# Designing a minibinder against carbon monoxide dehydrogenase

The target is bacterial carbon monoxide dehydrogenase, or possibly one domain of it.

Target sequence: MKIDGTYAFKAPQDKVWEIFNTVEYLQEALPGCEKLEEVEPGKYDVYLKIGISAVKGKYKGKFEIADPRPPNSYKLIGEGKGLPGFVKGEALIELSTEGEGTLLAYHGDMQVGGLLAGIGQRMIGGISKMMLEQFFKSIEKIVNQKGNIGG

Starting binder: SRLSERVMDIVNRLIEISSRALDEGNWPLYRRSMARLKSVVRRYPDHIDSLHLAVARYFIKTWEADEEAALAAQ

Predicted structure:
């Protein structure tokens, strides 16, 4: 299942990049995140509790940032598992300056299995897209509230 | 609050009912459940967290587009 889209941040590219590489801000921004731990540089263990619809449940996962080219791009590789099933995916993340802000583009693919596979791609796709948008909104809020990351 | 928990549980149930109805071709149930979802979102926005609200609005918008496409195909 392809997951593609964009998000326009009202913040400089270097600041957006820095937030995406700061574990405590990622934990704050991830919807339902109970724990996020960087276990090696660019490798994370994550625990989520999702309360929405047929994907409701606790998930344990891991993801890796691969091929980083600061402050422009990297590849996310991840997987997660919970009682409803599993998810695996990868995405290319690209940042570019757009005026005084940052355009984030993502291009990826996601596989789901177990009971999650039975709820349909429309439902999984829609929920996943909204979770990403909520995450990006939270990142932008953090950038605007914290303001002190450039130091 | 207990009301917010009840509202979000209703939202979850309506999304699930709507998805199943769509997959089964049960158009009357799909229309009814989506109309109810729209009503709940309109009446109780302060009792729905941002993720549930975003997801509900996404599916309502998708339903409206599906209805428009179905009418145009006739």
């Amino acid at each position: 299942m392809k997951i593609d889209g964009t998000y326009a941040f009202k913040a400089p590219q270097d600041k957006v990049w820095e937030i995406f590489n700061t574990v405590e801000y990622l934990q704050e921004a991830l919807p339902g995140c109970e724990k996020l731990e960087e276990v090696e540089p660019g490798k994370y263990d994550v625990y989520l509790k999702i309360g929405i619809s047929a994907v409701k449940g606790k998930y344990k996962g891991k993801f890796e940032i691969a091929d980083p080219r600061p402050p422009n791009s990297y590849k996310l590789i991840g997987e997660g598992k919970g009682l409803p099933g599993f998810v695996k995916g990868e995405a290319l993340i690209e940042l570019s300056t757009e005026g005084e802000g940052t355009l984030l583009a993502y291009h990826g693919d996601m596989q789901v299995g177990g009971l999650l596979a039975g709820i349909g791609q429309r439902m999984i796709g829609g929920i996943s897209k909204m979770m990403l948008e909520q995450f990006f909104k939270s990142i932008e809020k953090i950038v605007n509230q914290k303001g002190n990351i450039g130091g | 609050s207990r009301l917010s928990e009840r509202v979000m549980d209703i939202v979850n149930r309506l999304i699930e009912i709507s998805s199943r109805a769509l997959d089964e071709g049960n158009w009357p149930l799909y229309r009814r459940s989506m109309a109810r979802l729209k009503s709940v979102v309109r009446r109780y926005p302060d009792h729905i967290d941002s993720l549930h609200l975003a997801v509900a609005r996404y599916f309502i918008k998708t339903w409206e587009a599906d209805e428009e496409a179905a009418l145009a195909a006739q």

Every structure and outcome here is a computed prediction, and none has been measured.

## The target's helical face and neighboring loop

Is Phe59Asn likely to be harmful to binding?

Prediction: Yes, likely very harmful. Phe59, on the binder's third helix, rests against the target's Arg122, Met123 and Ile127. With asparagine there, the binder cannot be placed reliably on the target. A small polar amide is probably a poor substitute for a ring covering this largely greasy patch. The starting design remains the parent sequence, the best so far and the base for the next variant.

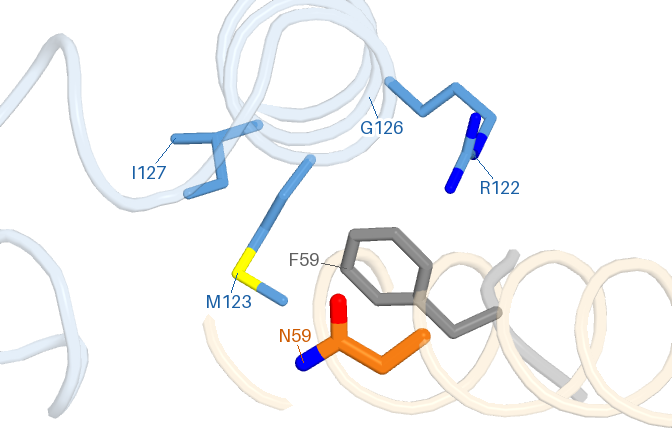
Phe59Asn, with the old side chain in gray, the new one in orange, and target residues Arg122, Met123, Gly126 and Ile127 in blue. Only one of the repeated predictions is pictured each time, with dashes for its possible hydrogen bonds; some don't hold up in repeat predictions, and the text doesn't count them.

Would Glu16Asp be a step backward for this binder?

Prediction: No, a step forward. On the binder's first helix, Glu16 lies against the target loop at Ser53 and Ala54 and hydrogen bonds to the Ala54 backbone. Aspartate keeps that bond and adds one to Ser53. Being one carbon shorter, it may hold its carboxylate at a better distance from the loop. Asp16 joins the parent sequence.

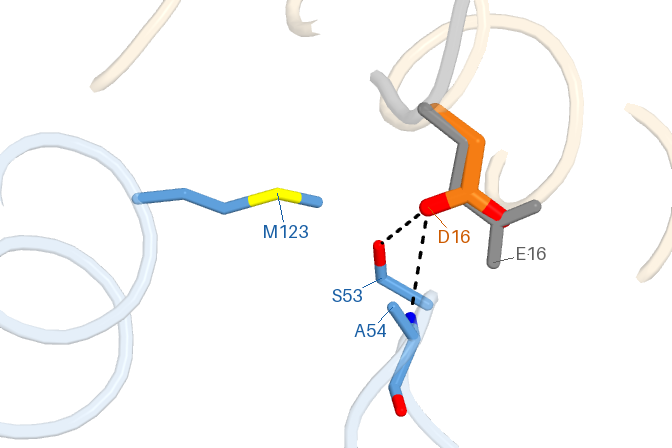
Glu16Asp beside the target's Ser53, Ala54 and Met123.

What does Asp16Phe + Leu22Tyr do to binding?

Prediction: It sharply weakens modelled binding. Phe16 touches the target's Ala54 and Met123 but cannot make aspartate's hydrogen bonds to the loop. Farther along the first helix, Tyr22 leans on target Arg122 as leucine does. The binder's Tyr30 gains a hydrogen bond to that arginine, while its Phe59 loses touch with target Ile127. The missing loop bonds are a plausible cause, though the swaps are not separated here. Neither is kept.

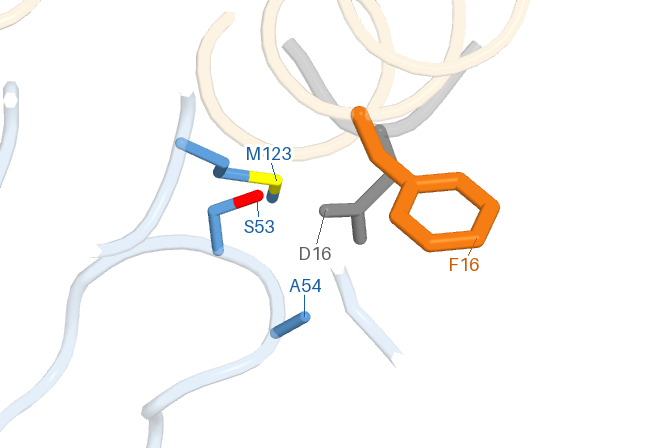
Asp16Phe beside the target's Ser53, Ala54 and Met123.

Does Thr62Glu lose or gain affinity relative to the parent sequence?

Prediction: It gains predicted affinity. Thr62, on the binder's third helix, only grazes target Arg122. The longer, negatively charged glutamate forms a salt bridge with it, and a backbone hydrogen bond also links the pair. Matching the arginine's positive charge probably explains the gain, and Glu62 is carried forward.

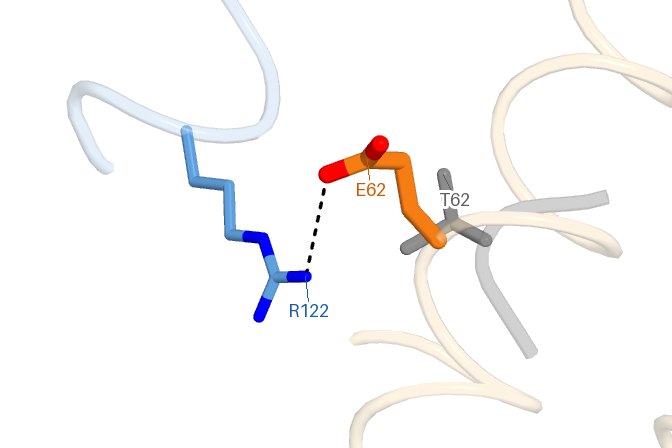
Thr62Glu next to the target's Arg122.

## Around the target's Ile52 and Met123

Is Asn12Thr likely to hurt binding?

Prediction: Yes, likely a great deal. Asn12, on the binder's first helix, hydrogen bonds to the target backbone at Gly51 and Ser53 and nestles against Ile52 and Ser53. The threonine variant yields no trustworthy bound arrangement. Threonine is polar too, but its short, branched side chain presumably cannot reproduce the amide's reach and geometry. Asn12 stays.

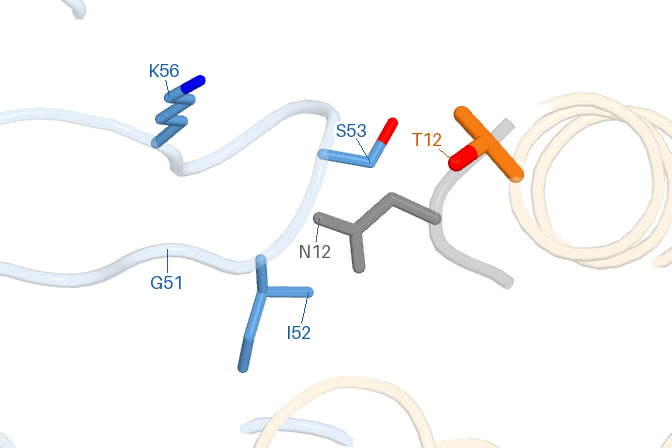
Asn12Thr with target residues Gly51, Ile52, Ser53 and Lys56.

Would Val55Tyr set this binder back?

Prediction: Yes, computed binding becomes far worse. Val55, on the binder's third helix, fits among the target's Ile52, Ile127 and Met130, where loop meets helix. With tyrosine, the binder's position is too uncertain to read contacts from. The large ring and its polar hydroxyl may not fit this hydrophobic space, and the swap is dropped.

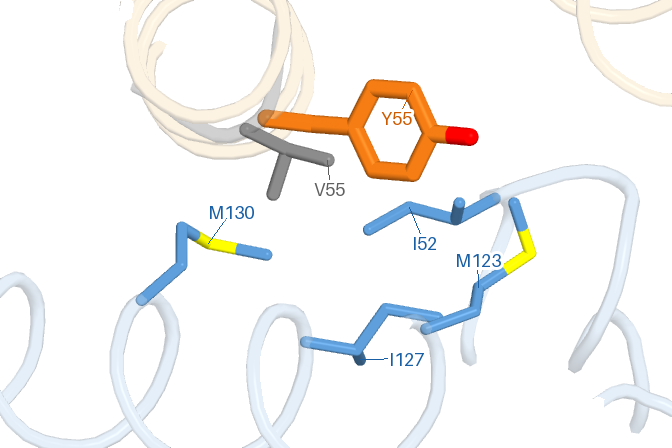
Val55Tyr among the target's Ile52, Met123, Ile127 and Met130.

What does Ser19Asn do to binding?

Prediction: Nothing notable; expected binding holds steady. Either side chain at this first-helix position touches target Met123. Asparagine adds a hydrogen bond to the backbone of target Ile119, and the binder's Phe59 picks up contact with Arg122. The new bond may only repay the cost of taking the amide away from water. The parent sequence keeps serine.

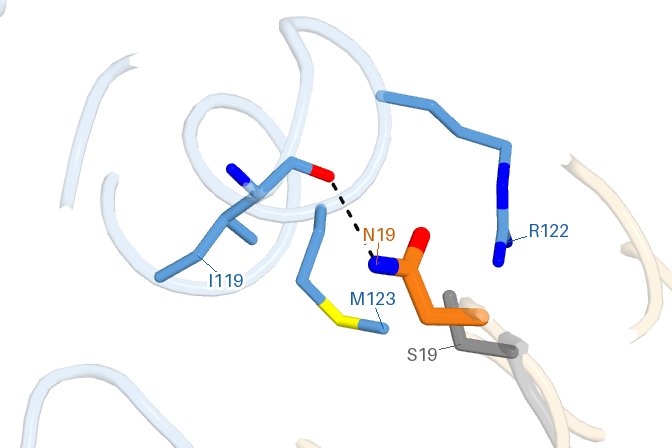
Ser19Asn near the target's Ile119, Arg122 and Met123.

Does Ser19Asn + Leu51Met gain or lose affinity against the parent sequence?

Prediction: It loses modelled affinity. Asn19 makes the same contacts as it does alone. On the binder's third helix, Leu51 meets the target's Ile52, Met130 and Met131; methionine gives up Met130 and reaches Pro31 and Gln134. Since Ser19Asn alone is neutral, Leu51Met is the likely culprit, perhaps because a flexible chain fills this spot less snugly than branched leucine. Both swaps are discarded.

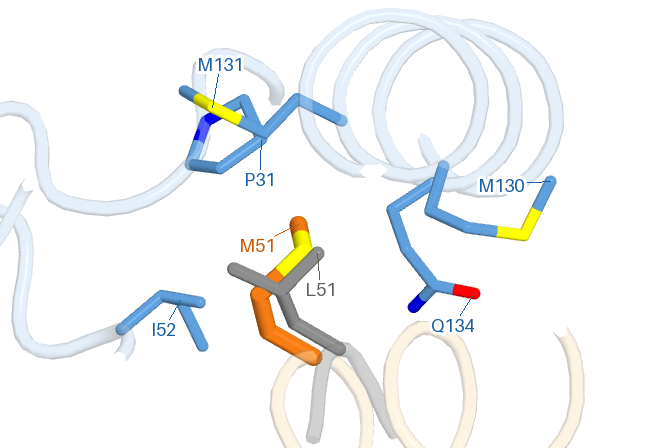
Leu51Met with target residues Pro31, Ile52, Met130, Met131 and Gln134.

## Along the target helix from Arg122 to Gln134

Is Leu22Tyr + Trp63Phe likely to be harmful to binding?

Prediction: No, likely beneficial. In the current parent sequence, Leu22 has no lasting contact with the target. Tyr22 lies against target Arg122, and Tyr30, on the binder's second helix, gains a hydrogen bond to the same residue. On the third helix, Trp63 touches target Met123, whereas the smaller Phe63 just brushes Arg122. The pair may accommodate the arginine better, but neither swap can be credited alone. Both enter the parent sequence.

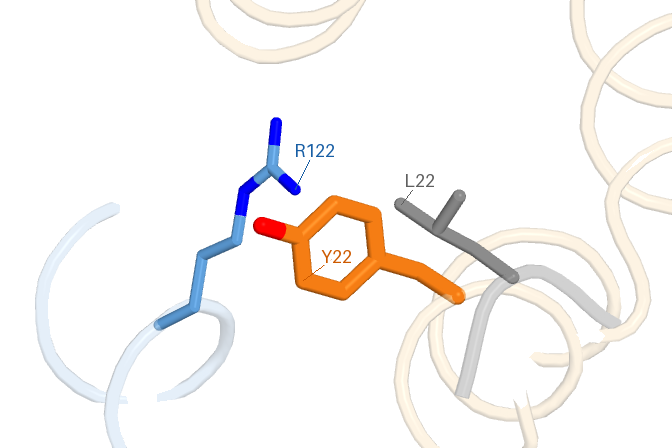
Leu22Tyr next to the target's Arg122.

Would Ala54Asp be a step backward?

Prediction: No, more like standing still. Position 54, on the binder's third helix, keeps its contact with target Met130 and adds a hydrogen bond to Gln134. The binder's Ser50 and Leu51 also gain contacts in that area. The cost of putting a charge beside methionine may cancel these additions, and alanine stays.

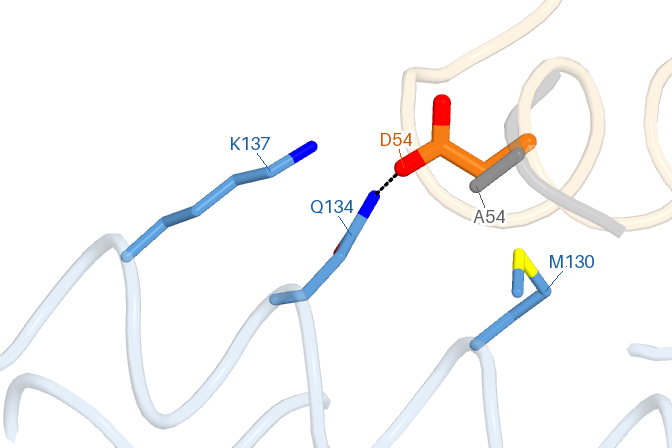
Ala54Asp with the target's Met130, Gln134 and Lys137.

## The target loop from Gly51 to Lys56

What does His52Tyr + Val55Leu do to binding?

Prediction: Very little; computed binding is about the same. On the binder's third helix, Tyr52 trades histidine's hydrogen bond to the target's Gly51 backbone for one to the Ser53 backbone, still touching target Ile52. Leu55 keeps valine's partners and adds target Gly126.

The first helix's contacts shift too. Asn12 loses its loop hydrogen bonds and its contact with Ile52, while Ile15, Ser19 and Asp23 pick up the target's Met123, Arg122 and Gln121, respectively. Gains and losses may balance, and neither swap is kept.

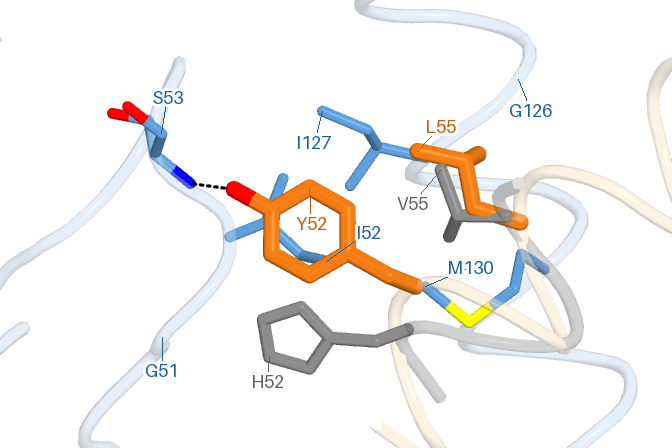
His52Tyr + Val55Leu with target residues Gly51, Ile52, Ser53, Gly126, Ile127 and Met130.

Does Asp9Asn lose or gain affinity relative to the parent sequence?

Prediction: Neither a gain nor a loss is expected. This position on the binder's first helix only skims target Lys56, whether it holds the acid or the amide. The contact is probably too slight for the charge to matter. Asp9 remains.

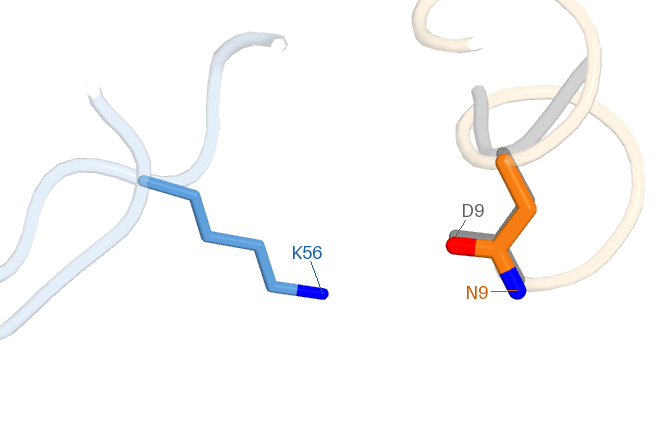
Asp9Asn near the target's Lys56.

Is Asp16Glu likely to harm binding?

Prediction: Yes, likely harmful. In this background both acids touch the target's Ser53 and Ala54 and hydrogen bond to the Ala54 backbone, so their own contacts do not explain the difference. Nearby, the binder's Ile15 loses contact with Ser53 while Asn12 gains a backbone hydrogen bond to it. The result agrees with the earlier preference for the shorter acid, and Asp16 stays.

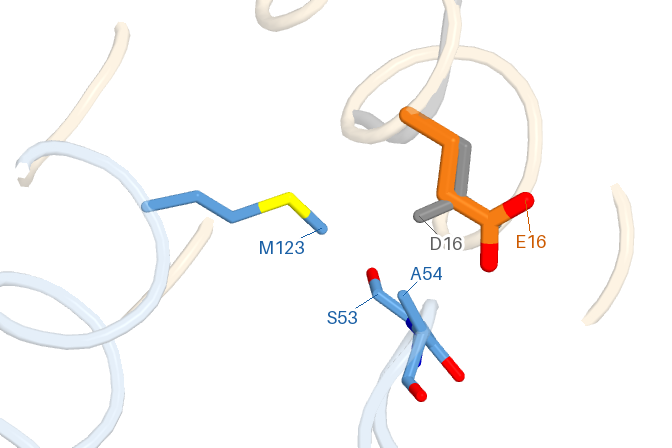
Asp16Glu beside the target's Ser53, Ala54 and Met123.

## The edges and face of the target helix

Would Tyr22Leu + Ala70Arg be a step backward for this binder?

Prediction: No, it stays about level. Leu22 touches target Arg122 as tyrosine does, although the hydrogen bond from the binder's Tyr30 disappears. Position 70, near the end of the binder's third helix, makes no persistent contact with either side chain. This hints that Tyr22 is dispensable and that Trp63Phe matters in the earlier gain, but the accompanying Ala70Arg leaves that uncertain. The parent sequence is unchanged.

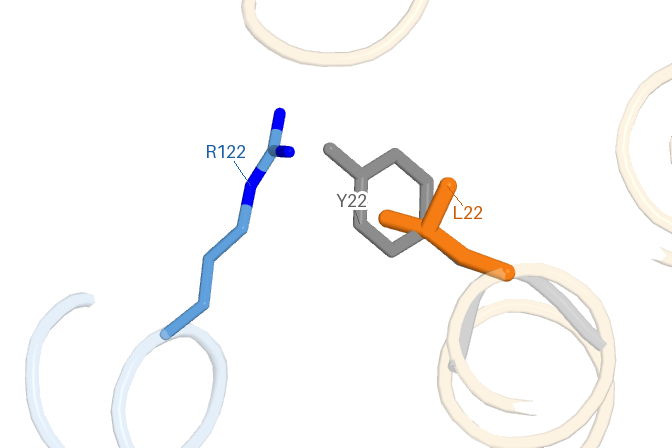
Tyr22Leu next to the target's Arg122.

What does Ser50Phe do to binding?

Prediction: It weakens modelled binding. Ser50, early in the binder's third helix, hydrogen bonds to target Gln134. Phenylalanine rests against that glutamine but cannot replace the bond, and a greasy ring is probably a poorer partner for its polar amide. Serine is retained.

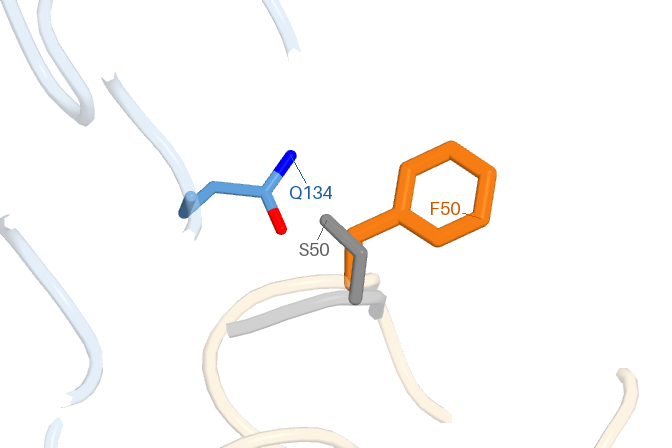
Ser50Phe next to the target's Gln134.

Does Phe59Asn lose or gain affinity when made in the current parent sequence?

Prediction: It loses predicted affinity, though less severely than in the starting design. Phe59 here covers the target's Arg122, Met123 and Gly126, while Asn59 finds no stable partner. The binder's Tyr30 also loses its bond to Arg122. New contacts, from Leu51 to target Met130 and from Glu62 to Arg122, do not make up the difference. The swaps adopted in between may cushion the loss of the ring, but Phe59 stays.

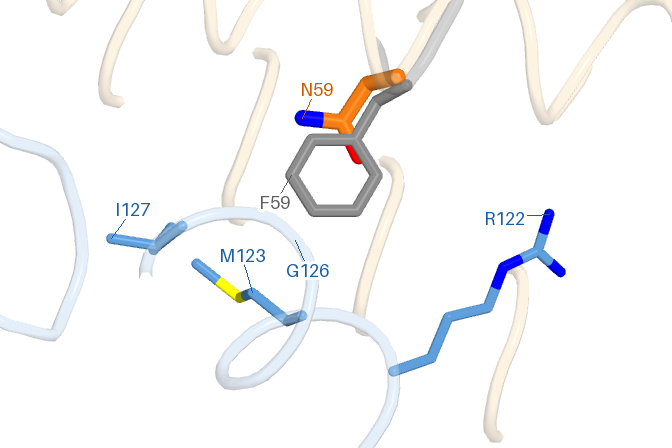
Phe59Asn with target residues Arg122, Met123, Gly126 and Ile127.

## The whole interface

The best design carries Glu16Asp + Leu22Tyr + Thr62Glu + Trp63Phe. It is predicted to bind far better than the starting design, and its interface is modelled with confidence.

Final binder: SRLSERVMDIVNRLIDISSRAYDEGNWPLYRRSMARLKSVVRRYPDHIDSLHLAVARYFIKEFEADEEAALAAQ

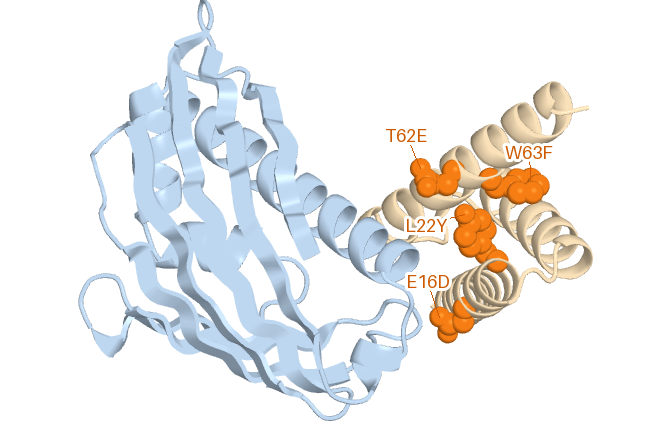
The final complex, with the target in pale blue, the binder in pale orange, and side chains that differ from the start as orange spheres.

The predictions favor a hydrophobic stripe on the binder's third helix, where Leu51, Ala54, Val55, Tyr58 and Phe59 cover the target's Ile52, Met123, Ile127, Met130 and Met131. Shape appears to matter: position 59 prefers the aromatic ring to a small amide, and position 51 seems to prefer leucine to methionine. Position 55 suits a modest aliphatic side chain, with leucine tolerated at least alongside His52Tyr.

Around that stripe, they favor polar partners of suitable length. The binder's Asn12, Asp16 and His52 hydrogen bond to the target loop's backbone, and Ser50 does the same with target Gln134. Target Arg122 is met by the acids Glu62 and Asp66, with Tyr22 and Phe63 favored as a pair nearby.

The predictions argue against a bulky ring at binder position 55, threonine at 12, the longer acid at 16, and phenylalanine in place of the hydrogen bonding side chain at 50 and probably at 16. Extra hydrogen bonds from positions 19 and 54 bring no computed benefit, so a new contact alone is not a reason to keep a swap.